Fitting an antibody to an archaeal Lrp/AsnC regulator

This site on an archaeal Lrp/AsnC family transcriptional regulator poses a problem of mixed chemistry. Leucines and phenylalanines lie among arginines and glutamates, so a binder must cover greasy surface while accommodating charges of both signs.

The target sequence is: MNAKDIRVYMLVELQPGKERQFAEEILSRGLILDSKVERLDFVHGSYDFIIILHGTMNDVDRRIIEIRKSLYVRKTETLICFEMFTWDEFFKRVHEERENT

The starting antibody Fv is: VH: QVQLVQSGAEVKKPGASVKVSCKASGYTFTNYIMHWVRQAPGQRPEWMGWIQPEEGSTKYSQKFQDRVNLTRDTSASTVFMELINLRFEDTAIYYCIRGPYFDPWGQGTLVTVSS VL: EIVLTQSPLSLPVTLGQPASISCRSSQDIPQNMFLNFFNWFQQRPGQSPRRLIYKTSERSSGVPDRFSGSGSGTDFTLRISRVEAEDIGVYYCMQGEKGPATFGQGTRLEIK

Co-folded model of the target and the binder:
Amino acid sequence: MNAKDIRVYMLVELQPGKERQFAEEILSRGLILDSKVERLDFVHGSYDFIIILHGTMNDVDRRIIEIRKSLYVRKTETLICFEMFTWDEFFKRVHEERENT
Amino acid sequence: QVQLVQSGAEVKKPGASVKVSCKASGYTFTNYIMHWVRQAPGQRPEWMGWIQPEEGSTKYSQKFQDRVNLTRDTSASTVFMELINLRFEDTAIYYCIRGPYFDPWGQGTLVTVSS
Amino acid sequence: EIVLTQSPLSLPVTLGQPASISCRSSQDIPQNMFLNFFNWFQQRPGQSPRRLIYKTSERSSGVPDRFSGSGSGTDFTLRISRVEAEDIGVYYCMQGEKGPATFGQGTRLEIK
């Protein structure tokens, strides 16, 4: 992961009943078949899908634009992530502190 | 009707390159990825990669990533597969295939590598 | 990379009798309500492959109803209820779920 990579949660609300059509569309266009899409979840609630995007700002922005072109999409919300904490980083620091003492 | 028409058979020497074209018709070209697969005599088909025609983005098999290049001309609804530094084992029929569910297949292009 | 292993590799069948081809995957092939990348292809002599079945069990347009597909996890099956002369050829399973798309070795169907 290079220093310019970002992570984005893209919340997608679809036209009612269009979940299968949307999934088929983004699959056929190849929009979920590369490493820029880290995860795709079908969810219940105000939104229908959460798409986790990872890459440079330009790559992520271009992918968001391509997904928003779908006529099945009613609304999207983009959450740009700034990592505050991970257990992996925490345990790496604890391990390094023990070895240095 | 959906149709994929490939360029004709080629005979090449080791070390040369080949570029195979695939013209699509009967559907919205930019809405579907295009796969490339080859089949050597008596062998199972082998996936080489795909191209997304709208953006031109590609994904390649690890085996071929240093030697294959997929491109397209959206105004002509055509994709191209170039394979460089040909070897005898590259002798095969090369197919373009509309993704993601591999239908239809092009008619195939025989590439023969001989000295 | 997911390895697909077909059995049998050679399948002689009497006309009008059923035929069954198995395909085993080296890893589970997950299916959900939206995504399923397991397919079957027929390659008649001298022709390009033709898709018979996609999404494990969906027949392609124009494929006779004597062809059916089933399976989940690591075990998948193509069945022909009554073999006809036009069914001669090689049959391949294929998956595209994880990493590169991969094909089985092929099963040659022949008439006894």
């Amino acid at each position: 992961m290079n220093a310019k990579d970002i992570r984005v949660y893209m919340l997608v609300e679809l036209q009612p009943g269009k979940e299968r059509q949307f999934a088929e569309e983004i699959l056929s266009r190849g929009l979920i078949l590369d490493s820029k899409v880290e995860r795709l979840d079908f969810v219940h609630g105000s939104y229908d899908f959460i798409i986790i995007l990872h890459g440079t700002m330009n790559d992520v922005d271009r992918r968001i634009i391509e997904i928003r072109k779908s006529l099945y999409v009613r609304k999207t919300e983009t959450l740009i992530c700034f990592e505050m904490f991970t257990w992996d980083e925490f345990f790496k620091r604890v391990h390094e502190e023990r070895e240095n003492t | 009707q959906v149709q994929l028409v490939q360029s004709g058979a080629e005979v090449k020497k080791p070390g040369a390159s080949v570029k195979v074209s695939c013209k699509a018709s009967g559907y919205t070209f930019t809405n579907y990825i295009m796969h490339w697969v080859r089949q050597a005599p008596g062998q199972r088909p082998e996936w080489m990669g795909w191209i997304q025609p709208e953006e031109g983005s590609t994904k390649y098999s690890q085996k071929f990533q240093d030697r294959v290049n997929l491109t397209r001309d959206t105004s002509a609804s055509t994709v191209f597969m170039e394979l460089i530094n040909l070897r005898f084992e590259d002798t095969a029929i090369y197919y373009c295939i509309r993704g993601p569910y591999f239908d239809p297949w092009g008619q195939g292009t025989l590439v023969t590598v001989s000295s | 990379e997911i390895v697909l292993t077909q059995s049998p590799l050679s399948l002689p069948v009497t006309l009008g009798q059923p035929a069954s081809i198995s395909c085993r995957s080296s890893q589970d092939i997950p299916q959900n309500m939206f995504l399923n990348f397991f397919n079957w292809f027929q390659q008649r002599p001298g022709q390009s492959p033709r898709r018979l079945i996609y999404k494990t069990s969906e027949r392609s347009s124009g494929v006779p109803d004597r062809f059916s597909g089933s399976g989940s996890g690591t075990d998948f099956t193509l069945r022909i209820s009554r073999v006809e002369a036009e069914d001669i050829g090689v049959y391949y399973c294929m998956q595209g779920e994880k990493g590169p798309a991969t094909f089985g070795q092929g099963t040659r169907l022949e008439i006894k």

Every structure and binding effect described here is a computed prediction, with no measurement behind it. Antibody residues are marked HC for the heavy chain or LC for the light chain and are numbered sequentially along each. Unmarked residues belong to the target. Each mutant is made from and compared with the working design, the highest ranked so far.

What do HC N31S and Y101K do to the starting design? HC Asn31 hydrogen-bonds to Ser28 through backbone, while HC Tyr101 bonds to Glu24 and lies against Leu27. The mutant ranks far lower and cannot be placed reliably on the target. Lysine could pair with Glu24 but probably covers Leu27 poorly, though either edit may be responsible.

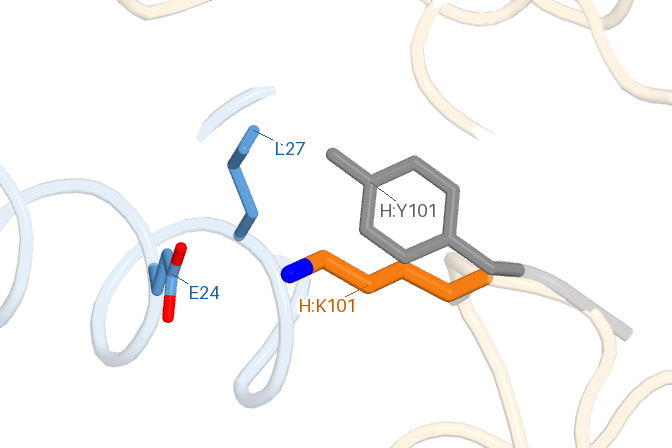
HC Y101K is shown near Glu24 and Leu27, with the old side chain gray, the new one orange and target residues blue. These views use one predicted model apiece and draw its polar contacts as dashes; only those that persist from model to model count as bonds in the text.

How do HC I33L and E55D fare? HC Ile33 shares a backbone hydrogen bond with Ser28, and HC Glu55 rests against the like-charged Glu66. This pair ranks lower, with an uncertain binding geometry. Aspartate keeps the negative charge and leucine shifts a branch point, so shape or reach may be the difficulty.

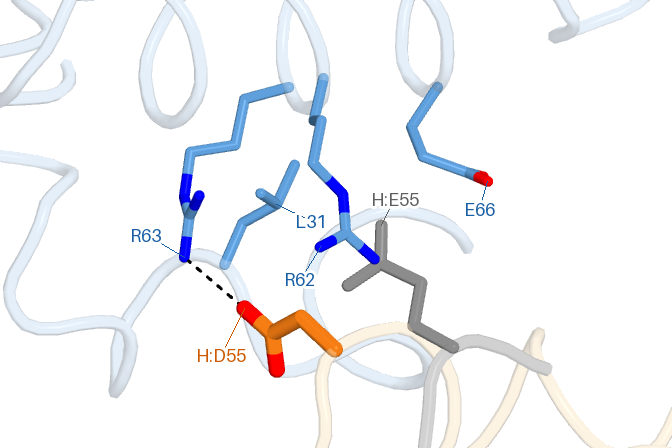
HC E55D is shown with Leu31, Arg62, Arg63 and Glu66.

What follows from HC Y32A, HC Y101P and LC M33N? The tyrosines contact Ser28 and the Glu24/Leu27 pair, respectively, and LC Met33 makes a backbone hydrogen bond to Arg20. The combination ranks far lower and yields no dependable model. Losing aromatic surface and constraining the HC CDR3 backbone with proline are both plausible causes.

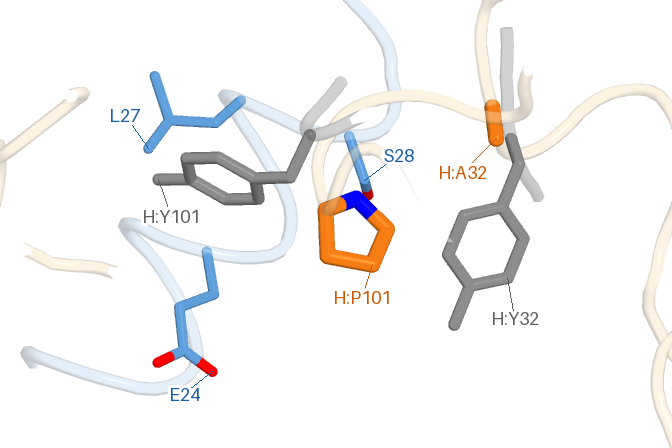
HC Y101P and Y32A are shown beside Glu24, Leu27 and Ser28.

What is the effect of LC A101G? This CDR3 alanine has no lasting contact with the target. The rank is essentially unchanged, and the starting design stays. Glycine makes no steady contact either, so the missing methyl group seems to matter little.

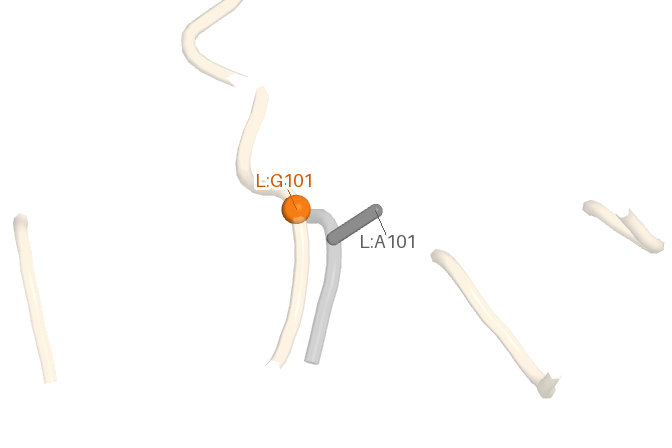
LC A101G is shown with no target residue close enough to draw.

Where do HC Y32H, LC L35F and LC F37L lead? HC Tyr32 lies against Ser28, LC Leu35 grazes Leu27, and LC Phe37 rests on that same leucine. The mutant ranks higher and becomes the working design. HC His32 only brushes Ser28 and LC Leu37 still meets Leu27, while LC Phe35 spreads across Ala23, Leu27, Ile32 and Leu40. Filling that hydrophobic patch is a likely benefit, although the edit is not tested alone.

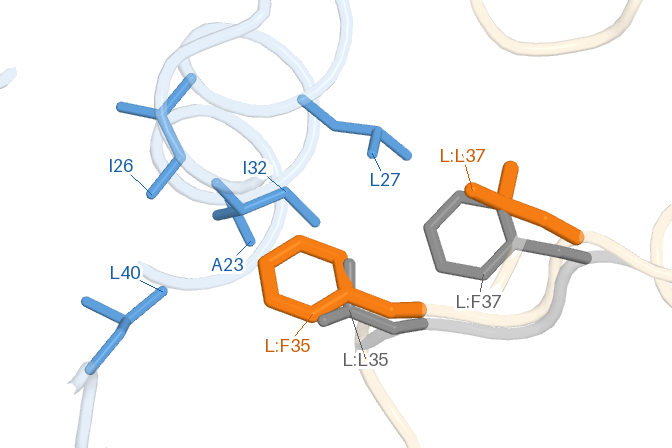
LC L35F and F37L are shown among Ala23, Ile26, Leu27, Ile32 and Leu40.

What does HC H32L do on its own? The histidine has only glancing contact with Ser28. The mutant ranks far lower, and its placement is unreliable. So light a contact does not explain the drop; perhaps the flat rings of tyrosine and histidine support the loop in a way leucine cannot.

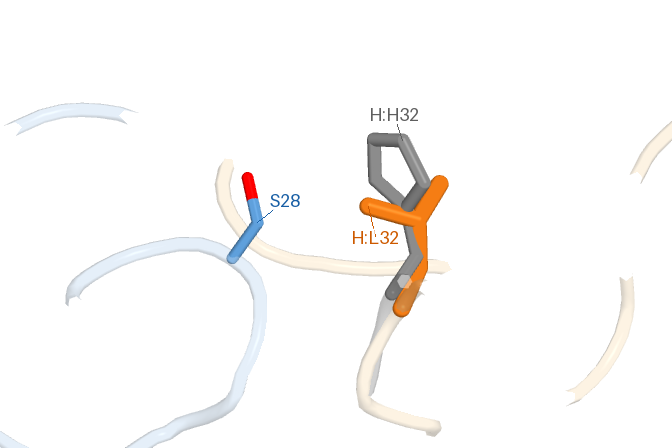
HC H32L is shown next to Ser28.

How does the design respond to HC I33M and Y101N? HC Ile33 now touches Arg29 and Gly30 besides bonding to Ser28, and HC Tyr101 still engages Glu24 and Leu27. The result ranks far lower, with no trustworthy arrangement of the complex. Asparagine can hydrogen-bond but has no ring to cover Leu27, and flexible methionine may add to the cost.

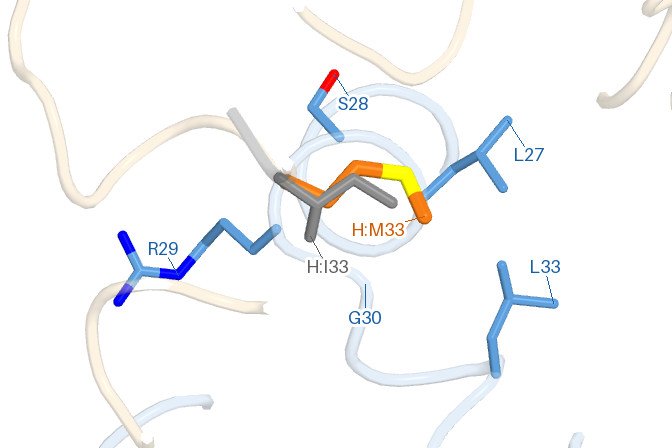
HC I33M is shown with Leu27, Ser28, Arg29, Gly30 and Leu33.

What comes of HC H32N with I33P? The histidine skims Ser28, while the isoleucine bonds to its backbone and touches Arg29 and Gly30. Together they rank lower. HC Asn32 still skims Ser28, but HC Pro33 keeps only the Gly30 contact. Proline has no amide hydrogen, which probably explains the lost bond. Amid other shifts, HC Glu54 loses its salt bridge with Lys69.

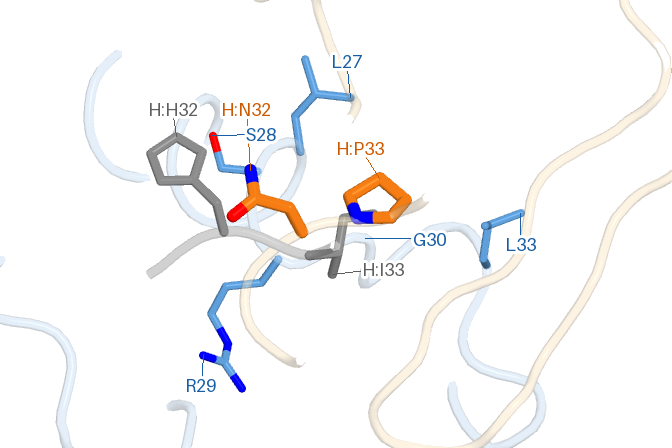
HC I33P and H32N are shown along Leu27, Ser28, Arg29, Gly30 and Leu33.

What about HC P100G and Y101D? HC Pro100 sits against Leu27 and Ser28, and HC Tyr101 against Glu24 and Leu27. This mutant ranks far lower and gives no credible docked structure. Glycine may loosen the loop, while aspartate would bring negative charge toward Glu24 and remove cover from Leu27.

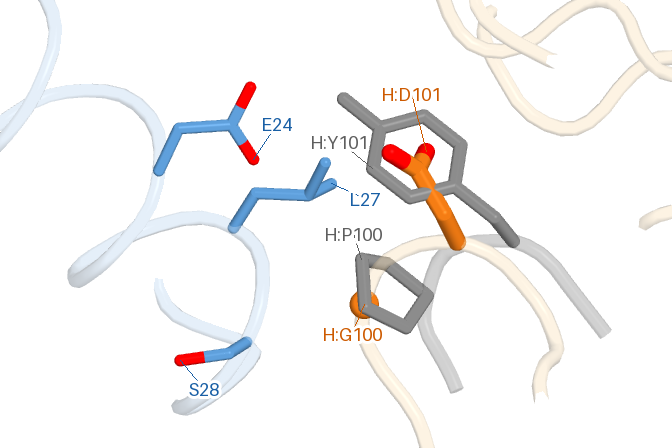
HC Y101D and P100G are shown near Glu24, Leu27 and Ser28.

How do HC P100I and LC F34Q compare with the working design? The proline meets Leu27 and Ser28, and the phenylalanine nestles among Glu19, Arg20, Ala23 and Phe42. They rank far lower, leaving the binding mode uncertain. Glutamine is probably a poor substitute for a ring beside Phe42, and isoleucine may not preserve the loop's shape.

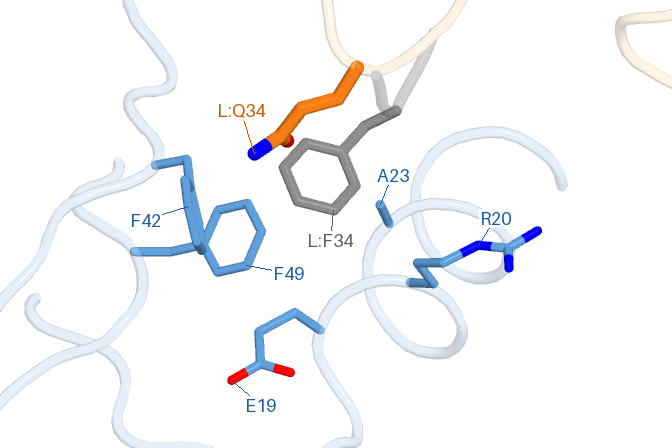
LC F34Q, laid onto the earlier design's pose, is shown with Glu19, Arg20, Ala23, Phe42 and Phe49.

What happens with HC N31Y, HC I33V and LC F34R? HC Asn31 now brushes Ser28 and Arg29, HC Ile33 touches Ser28 through Gly30, and LC Phe34 fills its niche beside Phe42. The trio ranks lower. HC Tyr31 stays peripheral, HC Val33 keeps only the backbone bond, and LC Arg34 holds no steady contact. The vacated niche is a likely cost, with Arg20 perhaps repelling the new arginine.

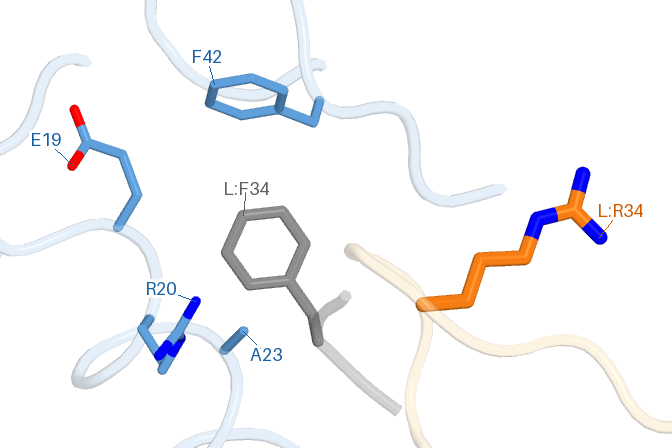
LC F34R is shown near Glu19, Arg20, Ala23 and Phe42.

What is the result of HC P100K, LC F35Y and LC K55W? HC Pro100 contacts Leu27 and Ser28, LC Phe35 covers the patch around Leu27, and LC Lys55 forms a salt bridge with Glu24. The mutant ranks far lower, and its geometry is doubtful. Any edit could contribute, since they put a charge and a hydroxyl by hydrophobic surface and remove an ion pair.

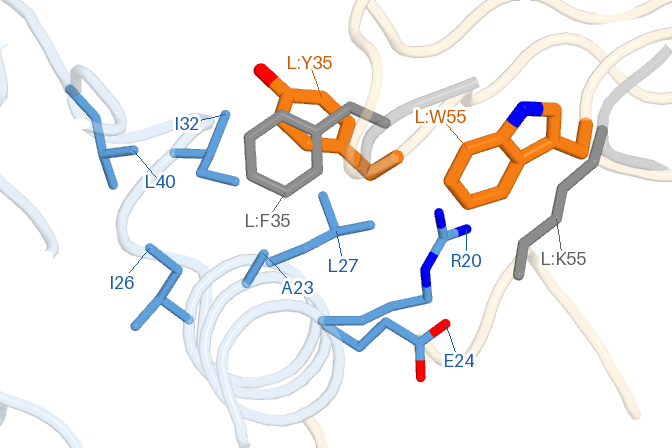
LC F35Y and K55W are shown with Arg20, Ala23, Glu24, Leu27, Ile32 and Leu40.

What do HC Q52R and LC P30Y bring? HC Gln52 by now only grazes Arg29, and LC Pro30 has no stable target contact. The pair ranks higher and is carried forward. HC Arg52 bonds to the Arg29 backbone, lies along Gly30 and Leu31, and forms salt bridges with Asp34 and Glu66, despite nearby Arg63. LC Tyr30 stays out of steady contact, so the arginine's reach and charge are the likelier explanation.

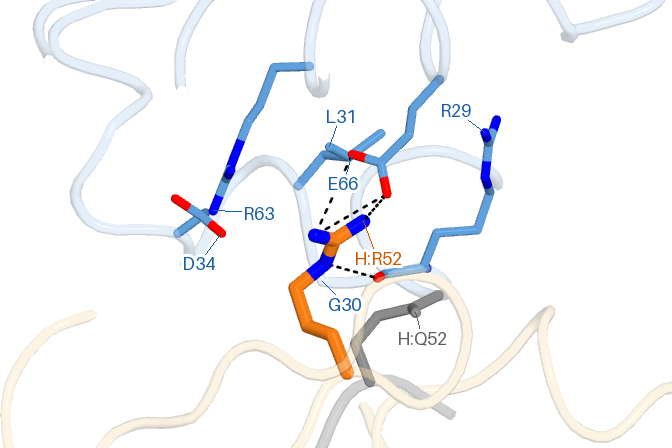
HC Q52R is shown among Arg29, Gly30, Leu31, Asp34, Arg63 and Glu66.

How does LC L37F, restoring the original residue, turn out? The leucine rests against Leu27. This mutant ranks higher and becomes the working design. LC Phe37 also meets Leu27, perhaps covering it more fully. Elsewhere LC Met33 reaches Phe42, while HC Arg52 gives up Leu31 and Asp34. The earlier gain involving LC F37L thus probably came from its companion edits.

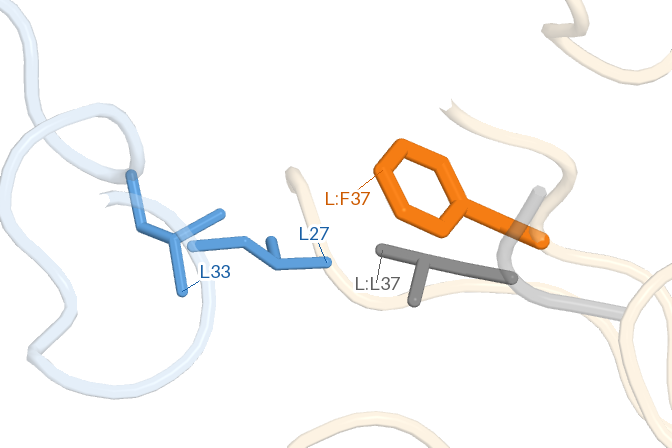
LC L37F is shown beside Leu27 and Leu33.

What follows from HC R52Q and LC M33P? HC Arg52 bonds to the Arg29 backbone, touches Gly30 and pairs with Glu66; LC Met33 bonds to Arg20 and touches Phe42. The mutant ranks far lower. Both hydrogen bonds survive and HC Glu54 pairs with Lys69, but the edited positions lose Glu66, Gly30 and Phe42. Those hydrogen bonds apparently cannot make up for the missing charge and packing.

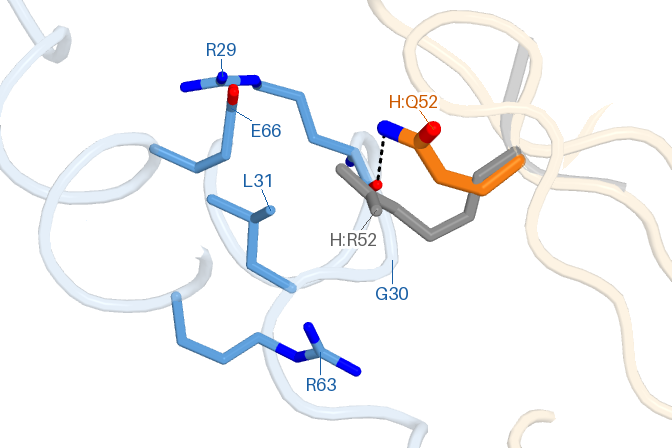
HC R52Q is shown with Arg29, Gly30, Leu31, Arg63 and Glu66.

Where do HC P100S and LC E97L leave the design? The proline lies against Leu27 and Ser28, and the glutamate against Leu33. They rank lower. HC Ser100 touches Leu27 and bonds to its backbone but leaves Ser28, LC Leu97 still meets Leu33, and LC Phe35 slips off Leu40. Proline's rigid fit may be worth more than the added bond, though the edits are not separated.

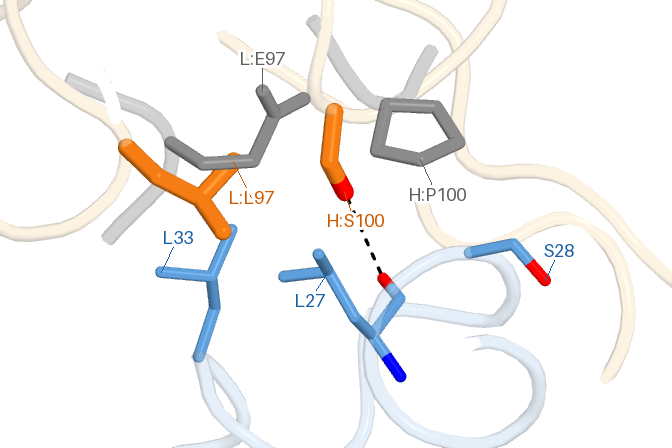
HC P100S and LC E97L are shown near Leu27, Ser28 and Leu33.

How do HC N31Y and LC M33I perform? The old residues make backbone hydrogen bonds to Ser28 and Arg20, respectively, and the methionine also touches Phe42. The mutant ranks about level, so the working design stays. All these contacts persist, probably because backbone bonds depend little on the side chain and isoleucine remains hydrophobic.

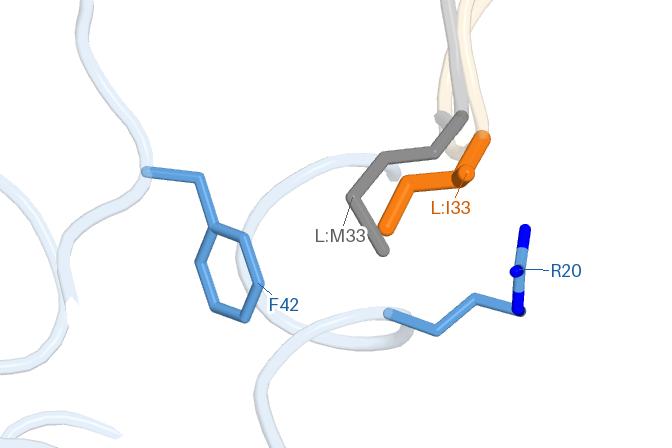
LC M33I is shown with Arg20 and Phe42.

What does HC R52L do alone? The arginine engages the Arg29 backbone, Gly30 and Glu66, with Arg63 close by. The mutant ranks far lower. HC Leu52 keeps only Gly30, and HC Glu54 loses its salt bridge with Arg29, although HC Glu55 gains one with Arg63. Leucine can neither hydrogen-bond through its side chain nor offset the surrounding acidic groups, which likely explains the fall.

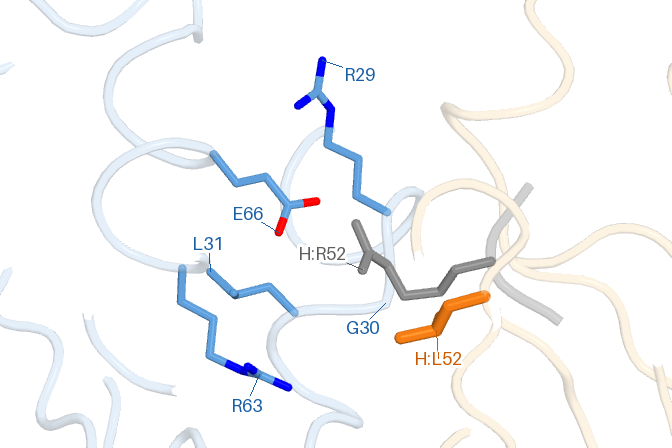
HC R52L is shown among Arg29, Gly30, Leu31, Arg63 and Glu66.

The best design overall carries HC Y32H, HC Q52R, LC P30Y and LC L35F, with LC Phe37 restored. It ranks far higher than the start, and its interface is predicted with confidence.

Its sequence is: VH: QVQLVQSGAEVKKPGASVKVSCKASGYTFTNHIMHWVRQAPGQRPEWMGWIRPEEGSTKYSQKFQDRVNLTRDTSASTVFMELINLRFEDTAIYYCIRGPYFDPWGQGTLVTVSS VL: EIVLTQSPLSLPVTLGQPASISCRSSQDIYQNMFFNFFNWFQQRPGQSPRRLIYKTSERSSGVPDRFSGSGSGTDFTLRISRVEAEDIGVYYCMQGEKGPATFGQGTRLEIK

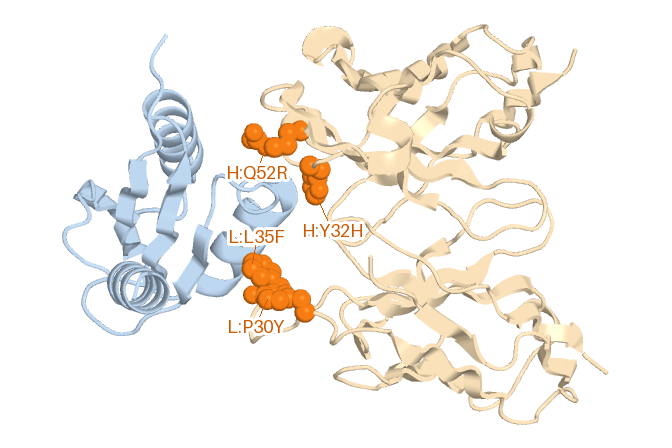
The final complex is shown with the target pale blue, the binder pale orange and side chains that differ from the start as orange spheres.

The predictions favor a ring-rich cover for the hydrophobic surface around Leu27, supplied by LC Phe35, LC Phe37, HC Pro100 and HC Tyr101, with LC Phe34 reaching Phe42 and Phe49. At the polar edge they favor a long, positive side chain at HC 52, able to reach both the Arg29 backbone and Glu66. The final model also keeps the HC Ile33 backbone bond to Ser28, HC Trp50 against Leu33, and salt bridges from HC Glu54 to Arg29, HC Glu55 to Arg62 and LC Lys55 to Glu24.

HC 31 and LC 101 appear to have some latitude, as does LC 33 with a hydrophobic replacement. The clearest things to avoid are leucine at HC 32 or HC 52 and the smaller leucine in place of phenylalanine at LC 37. On the weaker evidence of combined edits, the predictions also disfavor proline at HC 33, polar or charged residues at LC 34, and replacing HC Pro100 or HC Tyr101.